Interviewer: The target is Holliday junction resolvase from Kribbella: MTSANKAKGARWELDIVRYLAAVFGRKVRRPHAEGFEDVGDIHVSPFCLQAKNYADVGTALRVGVAGAELQAARAEEKYGVAVIKRRGKGAADAYVAMSLAAFRDLVEEYHALAEDAWKYRELSR

The starting nanobody, numbered sequentially rather than by an antibody scheme, is: QVQLVESGGGLVQAGGSLRLSCAASGFTVSKHEMRWYRQAPGKEREWVAAIRMNTGSTYYADSVKGRFTISRDNAKNTVYLQMNSLKPEDTAVYYCNVVIFRAFDLKEKYWGQGTQVTVSA

Structure prediction before any mutation:
């Protein structure tokens, strides 16, 4: 990887961090090398985010989703997602990609939390 | 009340095999991310393998790919690590791990007591 490509990837990471931190603050973490290689670019628990800024979006999707799943497994996060740079667009318009299996698990969790919230309101009456 | 109990460690010659077991209680293994870690003397604990909740997809550290297999038996609430083609550098205490999310960003990490694996040259 050339120095220019490494700098481009690092800038994309910082753009994502800035965008998310505007809402999530210090919950947005960038794990640095704690003696473990490639443990993830950005964490907003329970998510591990892989930032990809490749010319070929198809390659970014394949590499990003596979890498994010591995990082989630290693870094004790529940979900791995790729955050894909779009040419000419800022962080808010990035594509977010995950496997359908991971998406299904996320939807299941959302429904379980919504059900718990409804039960709490009923018991608190 | 969450408990993880590893077993199956021992002394084995290089090239040999062992199967580690992690008996879990207080939670359902298929509903959580289950992992194996190992720690050699004087080294940091390192991740070895994971099995994803629900789907059962498996992931491995590069150093063990093709030699180790993580699996689970949901009826027995147990996770396994099959270790083949063992090398002296696999010598370590092996730990089973689960991370349980109690809230959006509240994680509870649980570890077993570990089981010793020693691989002689």
């Amino acid at each position: 990887m050339t120095s220019a490509n490494k700098a481009k990837g690092a800038r994309w990471e910082l753009d994502i961090v800035r965008y998310l931190a505007a809402v999530f603050g210090r919950k947005v973490r960038r794990p640095h090398a704690e003696g473990f290689e490639d443990v993830g670019d950005i964490h907003v628990s329970p998510f591990c985010l892989q930032a990809k800024n490749y010319a070929d979006v198809g390659t970014a999707l394949r590499v990003g989703v596979a890498g994010a799943e591995l990082q989630a497994a290693r870094a004790e996060e529940k979900y791995g997602v790729a955050v894909i740079k779009r040419r000419g667009k800022g962080a808010a318009d990035a594509y977010v990609a995950m496997s359908l299996a991971a998406f299904r698990d996320l939807v299941e969790e959302y429904h379980a939390l919504a059900e718990d919230a409804w039960k709490y309101r009923e018991l608190s009456r | 009340q969450v408990q993880l109990v590893e077993s199956g460690g021992g002394l084995v010659q290089a090239g040999g095999s062992l199967r580690l077991s992690c008996a879990a209680s207080g939670f359902t293994v298929s509903k959580h991310e289950m992992r194996w870690y190992r720690q050699a003397p004087g080294k940091e604990r390192e991740w070895v393998a994971a099995i994803r909740m629900n789907t059962g997809s498996t992931y491995y550290a590069d150093s063990v790919k093709g030699r180790f297999t993580i699996s689970r038996d949901n009826a027995k609430n147990t996770v396994y690590l099959q270790m083949n083609s063992l090398k002296p550098e696999d010598t370590a205490v092996y730990y089973c791990n689960v991370v349980i999310f109690r809230a959006f960003d509240l994680k509870e990490k649980y570890w077993g007591q570990g089981t010793q694996v020693t691989v002689s040259a």

Designer: All structures and all effects on binding here are computed, not measured.

Interviewer: What does R52→H + V99→F + F104→Y do to the nanobody?

Designer: It reduces predicted binding. In the parent, CDR2 residue R52 forms a salt bridge with target E69 and a hydrogen bond to the backbone of target K78. In CDR3, V99 and F104 rest against target E76 and P46, respectively. Histidine has less reach than arginine and the other replacements add bulk, but the variant has no reliable docked model to show what matters. The parent stays.

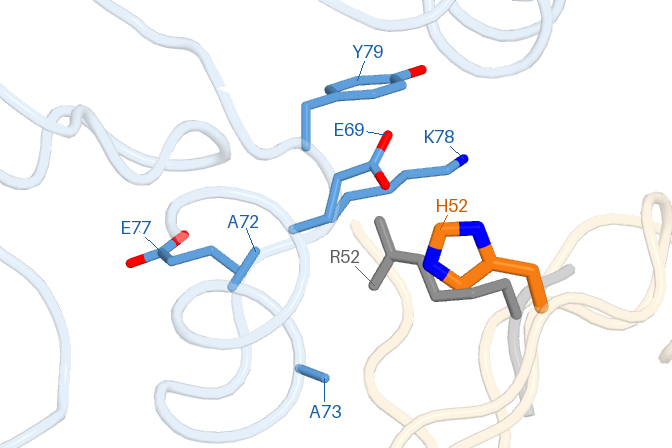
R52→H is shown near target E69 and K78, with the old side chain gray, the new one orange and target residues blue. The close-ups each come from a single predicted structure, whose polar contacts are dashed; only those that persist from model to model count as bonds in the text.

Interviewer: How about T55→I + Y59→D in CDR2, with D105→P in CDR3?

Designer: Predicted binding is reduced. Binder Y59 normally covers target E69, L70 and A73, binder D105 pairs with target K27, and T55 only grazes the target. Aspartate at 59 would exchange a broad ring for a negative charge near E69, while proline cannot form a salt bridge. These are only possible causes, since the variant's placement is uncertain.

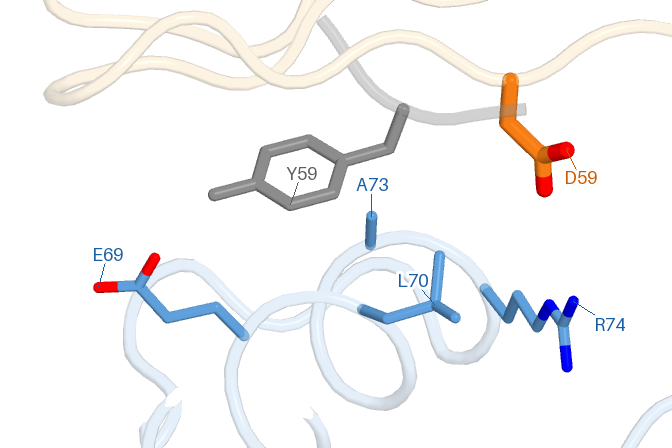
Y59→D is shown beside target E69, L70, A73 and R74.

Interviewer: What happens with R35→Y + A50→L + V99→N, one in each CDR?

Designer: Again predicted binding is reduced, and no convincing complex emerges. The parent's R35 hydrogen-bonds to the backbone of target A72 and A73 and, like binder V99, leans on target E76. Binder A50 sits against A73. Losing the arginine's bonds or crowding the alanine's space could each hurt.

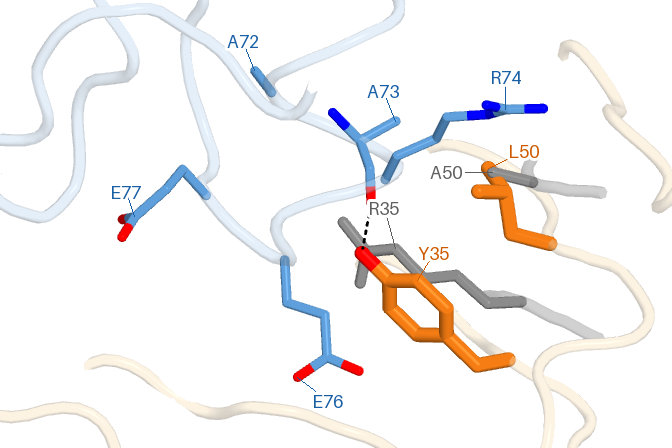
R35→Y + A50→L is shown near target A72, A73 and E76.

Interviewer: And R35→K + Y59→T + F101→S?

Designer: That also reduces predicted binding. Lysine keeps the charge at 35 but lacks arginine's spread of hydrogen-bond donors. Two rings also disappear: Y59 from the target helix, and CDR3's F101 from target P46 and K78. Lost packing is a reasonable guess, though the variant cannot be positioned with confidence.

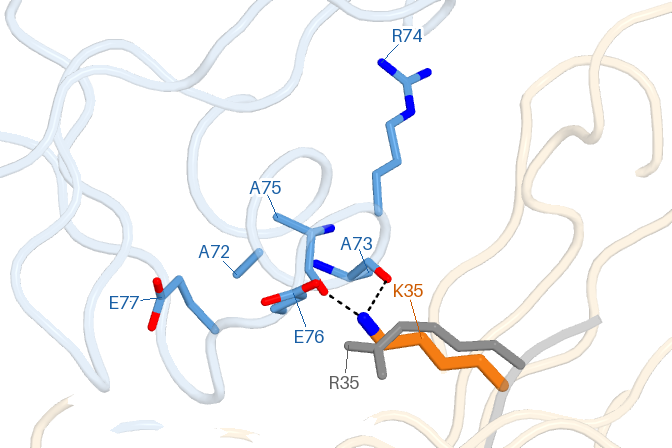
R35→K is shown along target residues A72 to E77.

Interviewer: What comes of R35→I + N54→K + K109→Y?

Designer: Predicted binding is essentially unchanged. Binder I35 and Y109 still touch target E76, but the backbone bonds from 35 and the salt bridge from 109 are gone, as is binder R52's bridge to target E69. In CDR2, K54 trades a hydrogen bond to target D105 for salt bridges with target D105 and E108. Gains may offset losses, and the starting design remains the parent.

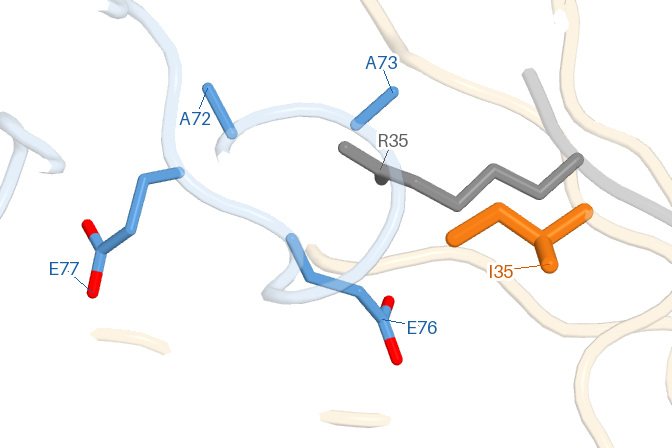
R35→I is shown with target A72, A73, E76 and E77.

Interviewer: Where does N54→D + T55→Y + F104→L lead?

Designer: To improved predicted binding. Binder Y55 settles against target A101, which threonine hardly reached, and L104 keeps the contact with target P46. The larger ring at 55 plausibly helps, although it is not tested alone. There are apparent costs: binder D54 puts a like charge near target D105 in place of a hydrogen bond, and binder R52 loses its bridge to target E69. All three replacements enter the new parent.

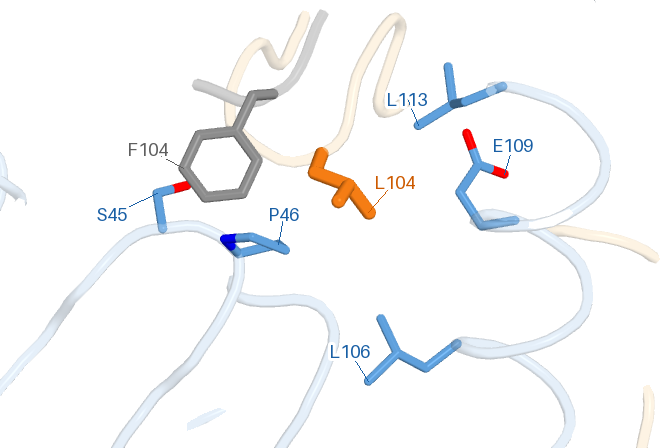
F104→L is shown near target S45, P46 and L113.

Interviewer: From there, what about R52→H + N97→Q + F101→W?

Designer: Predicted binding is improved again, and these are carried forward too. In CDR3, glutamine's extra carbon lets Q97 hydrogen-bond to target E76, which asparagine only brushed. Binder W101 lays a larger ring on the same target residues as phenylalanine: P46, E77 and K78. These changes may outweigh H52 giving up the backbone bond to K78, and the lost salt bridges from binder D105 and K107 to target K27 and E77. So R52→H is acceptable in this setting, despite its part in the first variant.

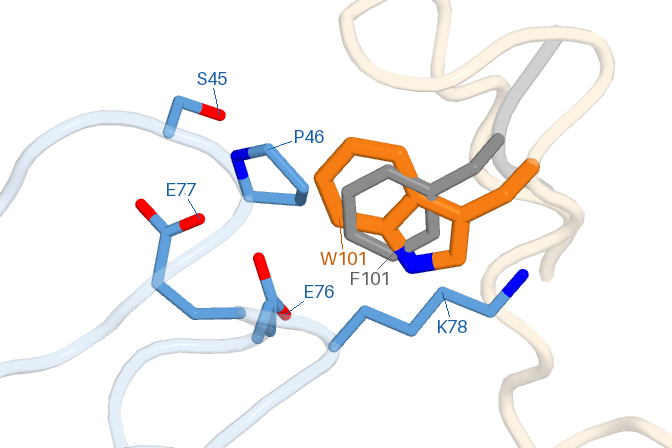
F101→W is shown with target P46, E77 and K78.

Interviewer: What does E33→M do by itself, in CDR1?

Designer: It improves predicted binding and joins the parent. The glutamate scarcely met target A73, whereas methionine packs against it. A flexible, nonpolar side chain probably suits alanine's methyl group better than a charged one does. The gain comes even though binder framework residue W47 loses contact with target L70.

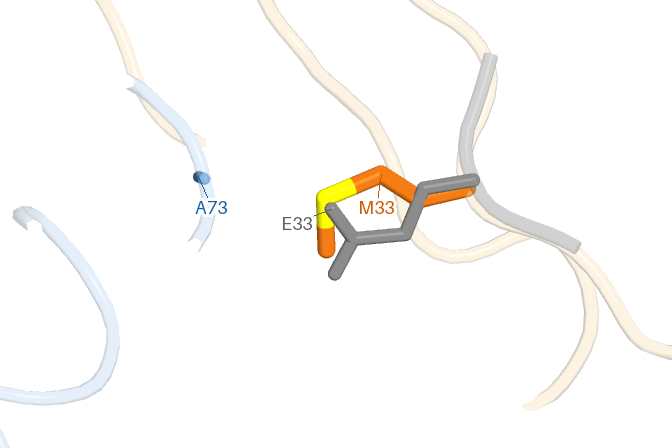
E33→M is shown next to target A73.

Interviewer: Suppose three positions revert, with D54→N + Y55→T + W101→F?

Designer: Predicted binding is sharply reduced. In the current parent, D54 forms a salt bridge with target R104, and Y55 both packs against and hydrogen-bonds to target A101 and D105. Reversion leaves a hydrogen bond from N54 to target D105 and a T55 contact with A101. Binder F101 keeps tryptophan's partners, while binder L104 loses target L113. Some polar contacts appear elsewhere, but the thinner network at 54 and 55 may count for more.

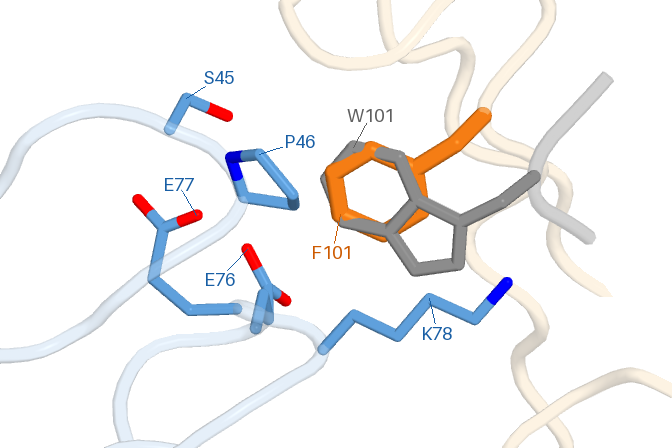
W101→F is shown with target P46, E77 and K78.

Interviewer: How does R35→F + Y55→R + Y59→K fare?

Designer: Its predicted binding is greatly reduced, with no dependable binding arrangement. Phenylalanine cannot reproduce binder R35's hydrogen bond to the backbone of target A73. Both tyrosines also give way to flexible, positive side chains, one of them near target R104. Disturbing three contact points together may simply be too much.

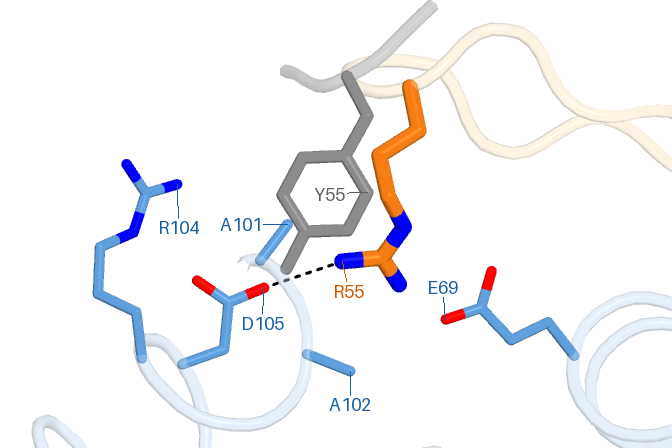
Y55→R is shown near target A101, R104 and D105.

Interviewer: And R35→V + Y59→L + L104→F?

Designer: Here too predicted binding is much reduced. Valine would remove that same backbone bond, leucine lacks the flat face that binder Y59 presents to the target helix, and phenylalanine changes the shape meeting target P46 and L113. Nonpolar character alone seems insufficient, but the modelled complex is too uncertain to assign blame.

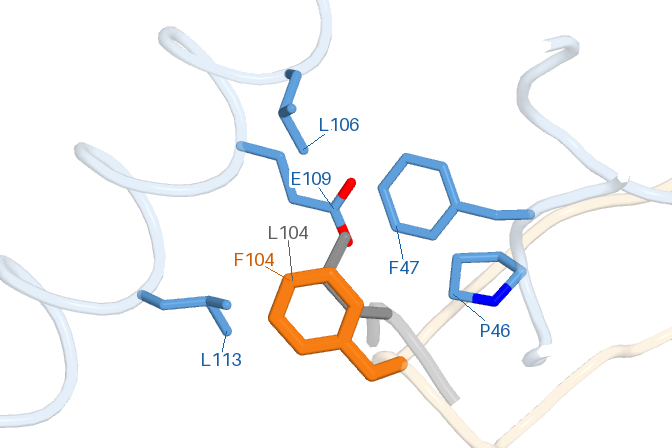
L104→F is shown near target P46, F47 and L113.

Interviewer: What about R35→L alone?

Designer: That strongly reduces predicted binding. Leucine touches target A73 but loses arginine's backbone bond there and its packing against target E76. The nanobody shifts, and despite some new contacts, its framework Y37 loses a hydrogen bond to E76 and its Y55 loses those to target A101 and D105. I infer that R35 helps set the binder's position. Isoleucine was tolerated earlier, but in another parent and with two replacements that may have compensated.

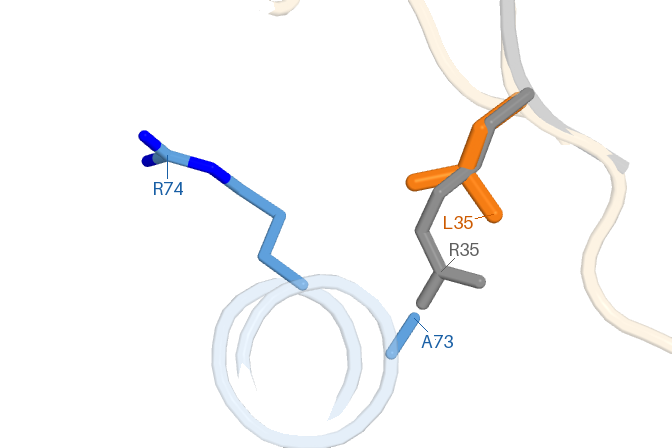
R35→L is shown by target A73 and R74, with the old binder laid onto the new pose.

Interviewer: What is the effect of V99→I?

Designer: Predicted binding stays about the same. Either side chain rests on target E76, so there seems to be room for an extra carbon but little reward. Binder R35 and W47 gain packing against target A73 and L70 without a clear benefit. The parent keeps valine.

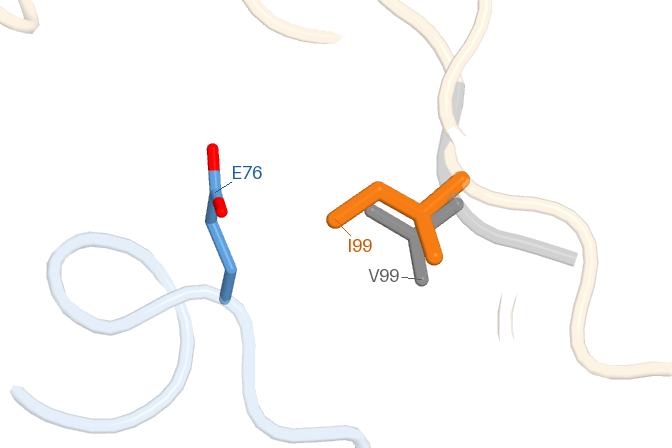
V99→I is shown beside target E76.

Interviewer: And L106→Q, further along CDR3?

Designer: It leaves predicted binding effectively unchanged. Neither leucine nor glutamine makes a lasting contact with the target, which probably explains why a change in polarity matters so little here. It is not carried forward.

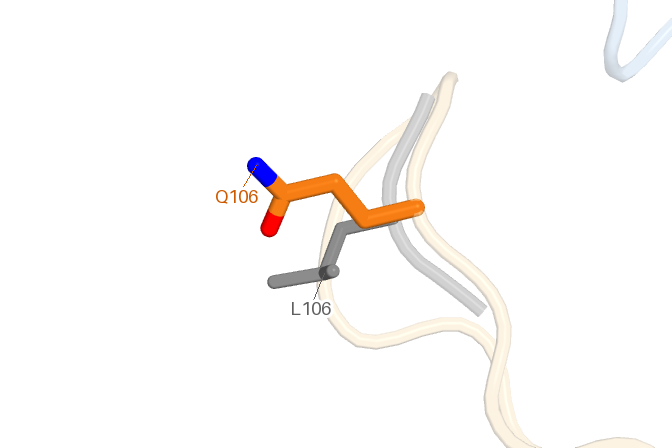
L106→Q is shown on the binder, with no target residue close enough to draw.

Interviewer: What follows from A50→D + Y59→H + L104→F?

Designer: A large reduction in predicted binding. Aspartate would bring a charge close to target A73, histidine offers the helix a smaller, more polar ring than tyrosine, and phenylalanine adds bulk by target P46 and L113. Without a trustworthy placement for this variant, each is only a suspect.

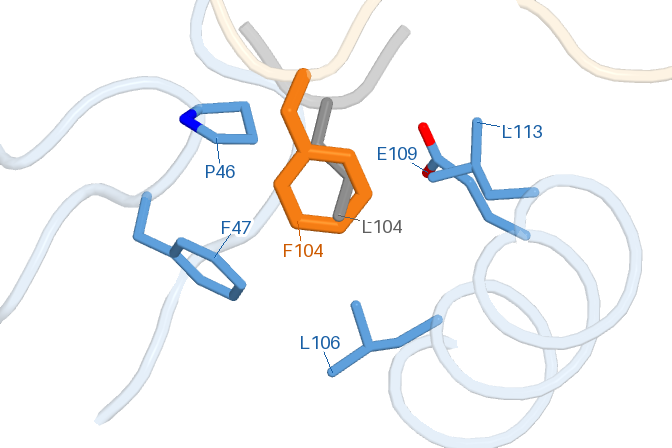
L104→F is shown with target P46, E109 and L113.

Interviewer: How does K31→L + Y55→D + Q97→A compare with the parent?

Designer: Predicted binding is far lower. CDR1's K31 had a salt bridge with target E108, and binder Q97 a hydrogen bond to target E76; neither replacement holds a steady contact. Binder D55 hardly reaches target A101 and loses tyrosine's packing and hydrogen bonds. These losses likely add up, though their shares cannot be separated.

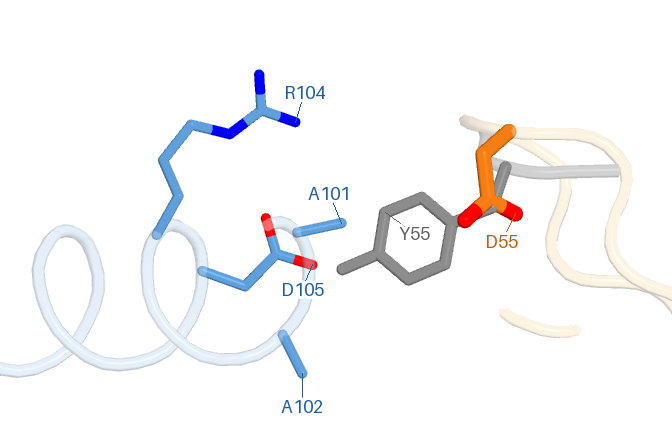
Y55→D is shown with target A101, A102, R104 and D105.

Interviewer: And Y59→F + W101→N + L104→F?

Designer: Predicted binding is reduced, so the parent stays. Binder F59 retains target E69, L70 and A73, suggesting that the ring supplies this packing without the hydroxyl. Binder N101 keeps target P46 but loses E77 and K78. Binder F104 moves to target F24, K27 and V44, with a backbone hydrogen bond to target S45. Binder K31 and R35 gain backbone bonds, yet D54 loses its salt bridge and Y55 its hydrogen bonds. The CDR3 changes may thus unsettle CDR2.

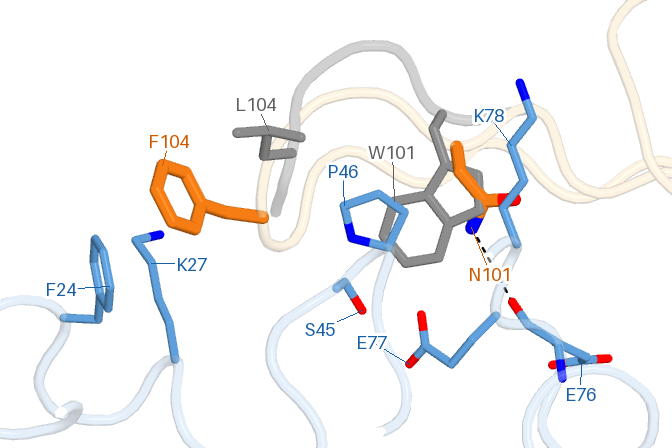
L104→F + W101→N is shown near target F24, K27, P46 and K78, with the old binder laid onto the new pose.

Interviewer: Which design comes out best overall?

Designer: The one carrying E33→M + R52→H + N54→D + T55→Y + N97→Q + F101→W + F104→L. Its predicted binding is greatly improved over the start, and its interface is modelled with moderate confidence.

Its sequence is: QVQLVESGGGLVQAGGSLRLSCAASGFTVSKHMMRWYRQAPGKEREWVAAIHMDYGSTYYADSVKGRFTISRDNAKNTVYLQMNSLKPEDTAVYYCQVVIWRALDLKEKYWGQGTQVTVSA

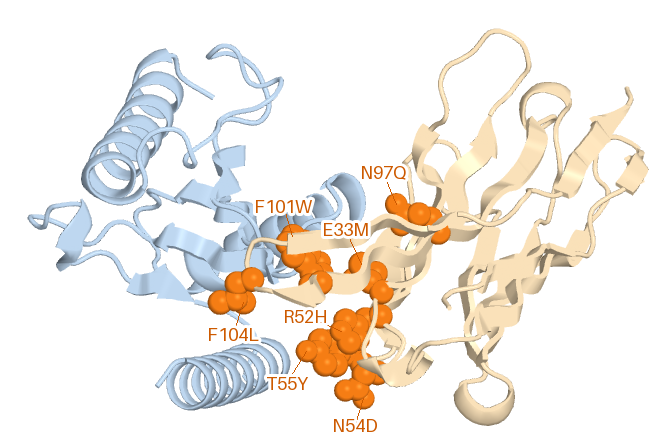
The whole final complex is shown with the target pale blue, the binder pale orange and side chains that differ from the start as orange spheres.

Interviewer: So what does this target want from a binder?

Designer: Along the target helix from E69 to R74, the predictions favor nonpolar packing from binder M33, W47 and a large ring at 59, with R35 bonding to the backbone. Methionine at 33 and arginine at 35 have the clearest support, because single replacements isolate them. Just beyond the helix, target E76 is met by hydrogen bonds from binder Y37 and Q97, a salt bridge from K109, and valine or isoleucine at 99.

At the target helix from A101 to E108, they favor binder Y55 for packing and hydrogen bonding, with D54 and K31 facing opposite charges. Around target P46, they favor a broad aromatic at binder 101 and leucine at 104. These preferences rest on combined replacements, so they are less certain.

The predictions argue against swapping binder R35 for a nonpolar residue without compensation, or putting small or charged side chains in place of the rings at 55, 59 and 101. They do not require every salt bridge to be kept, since several disappear as predicted binding improves.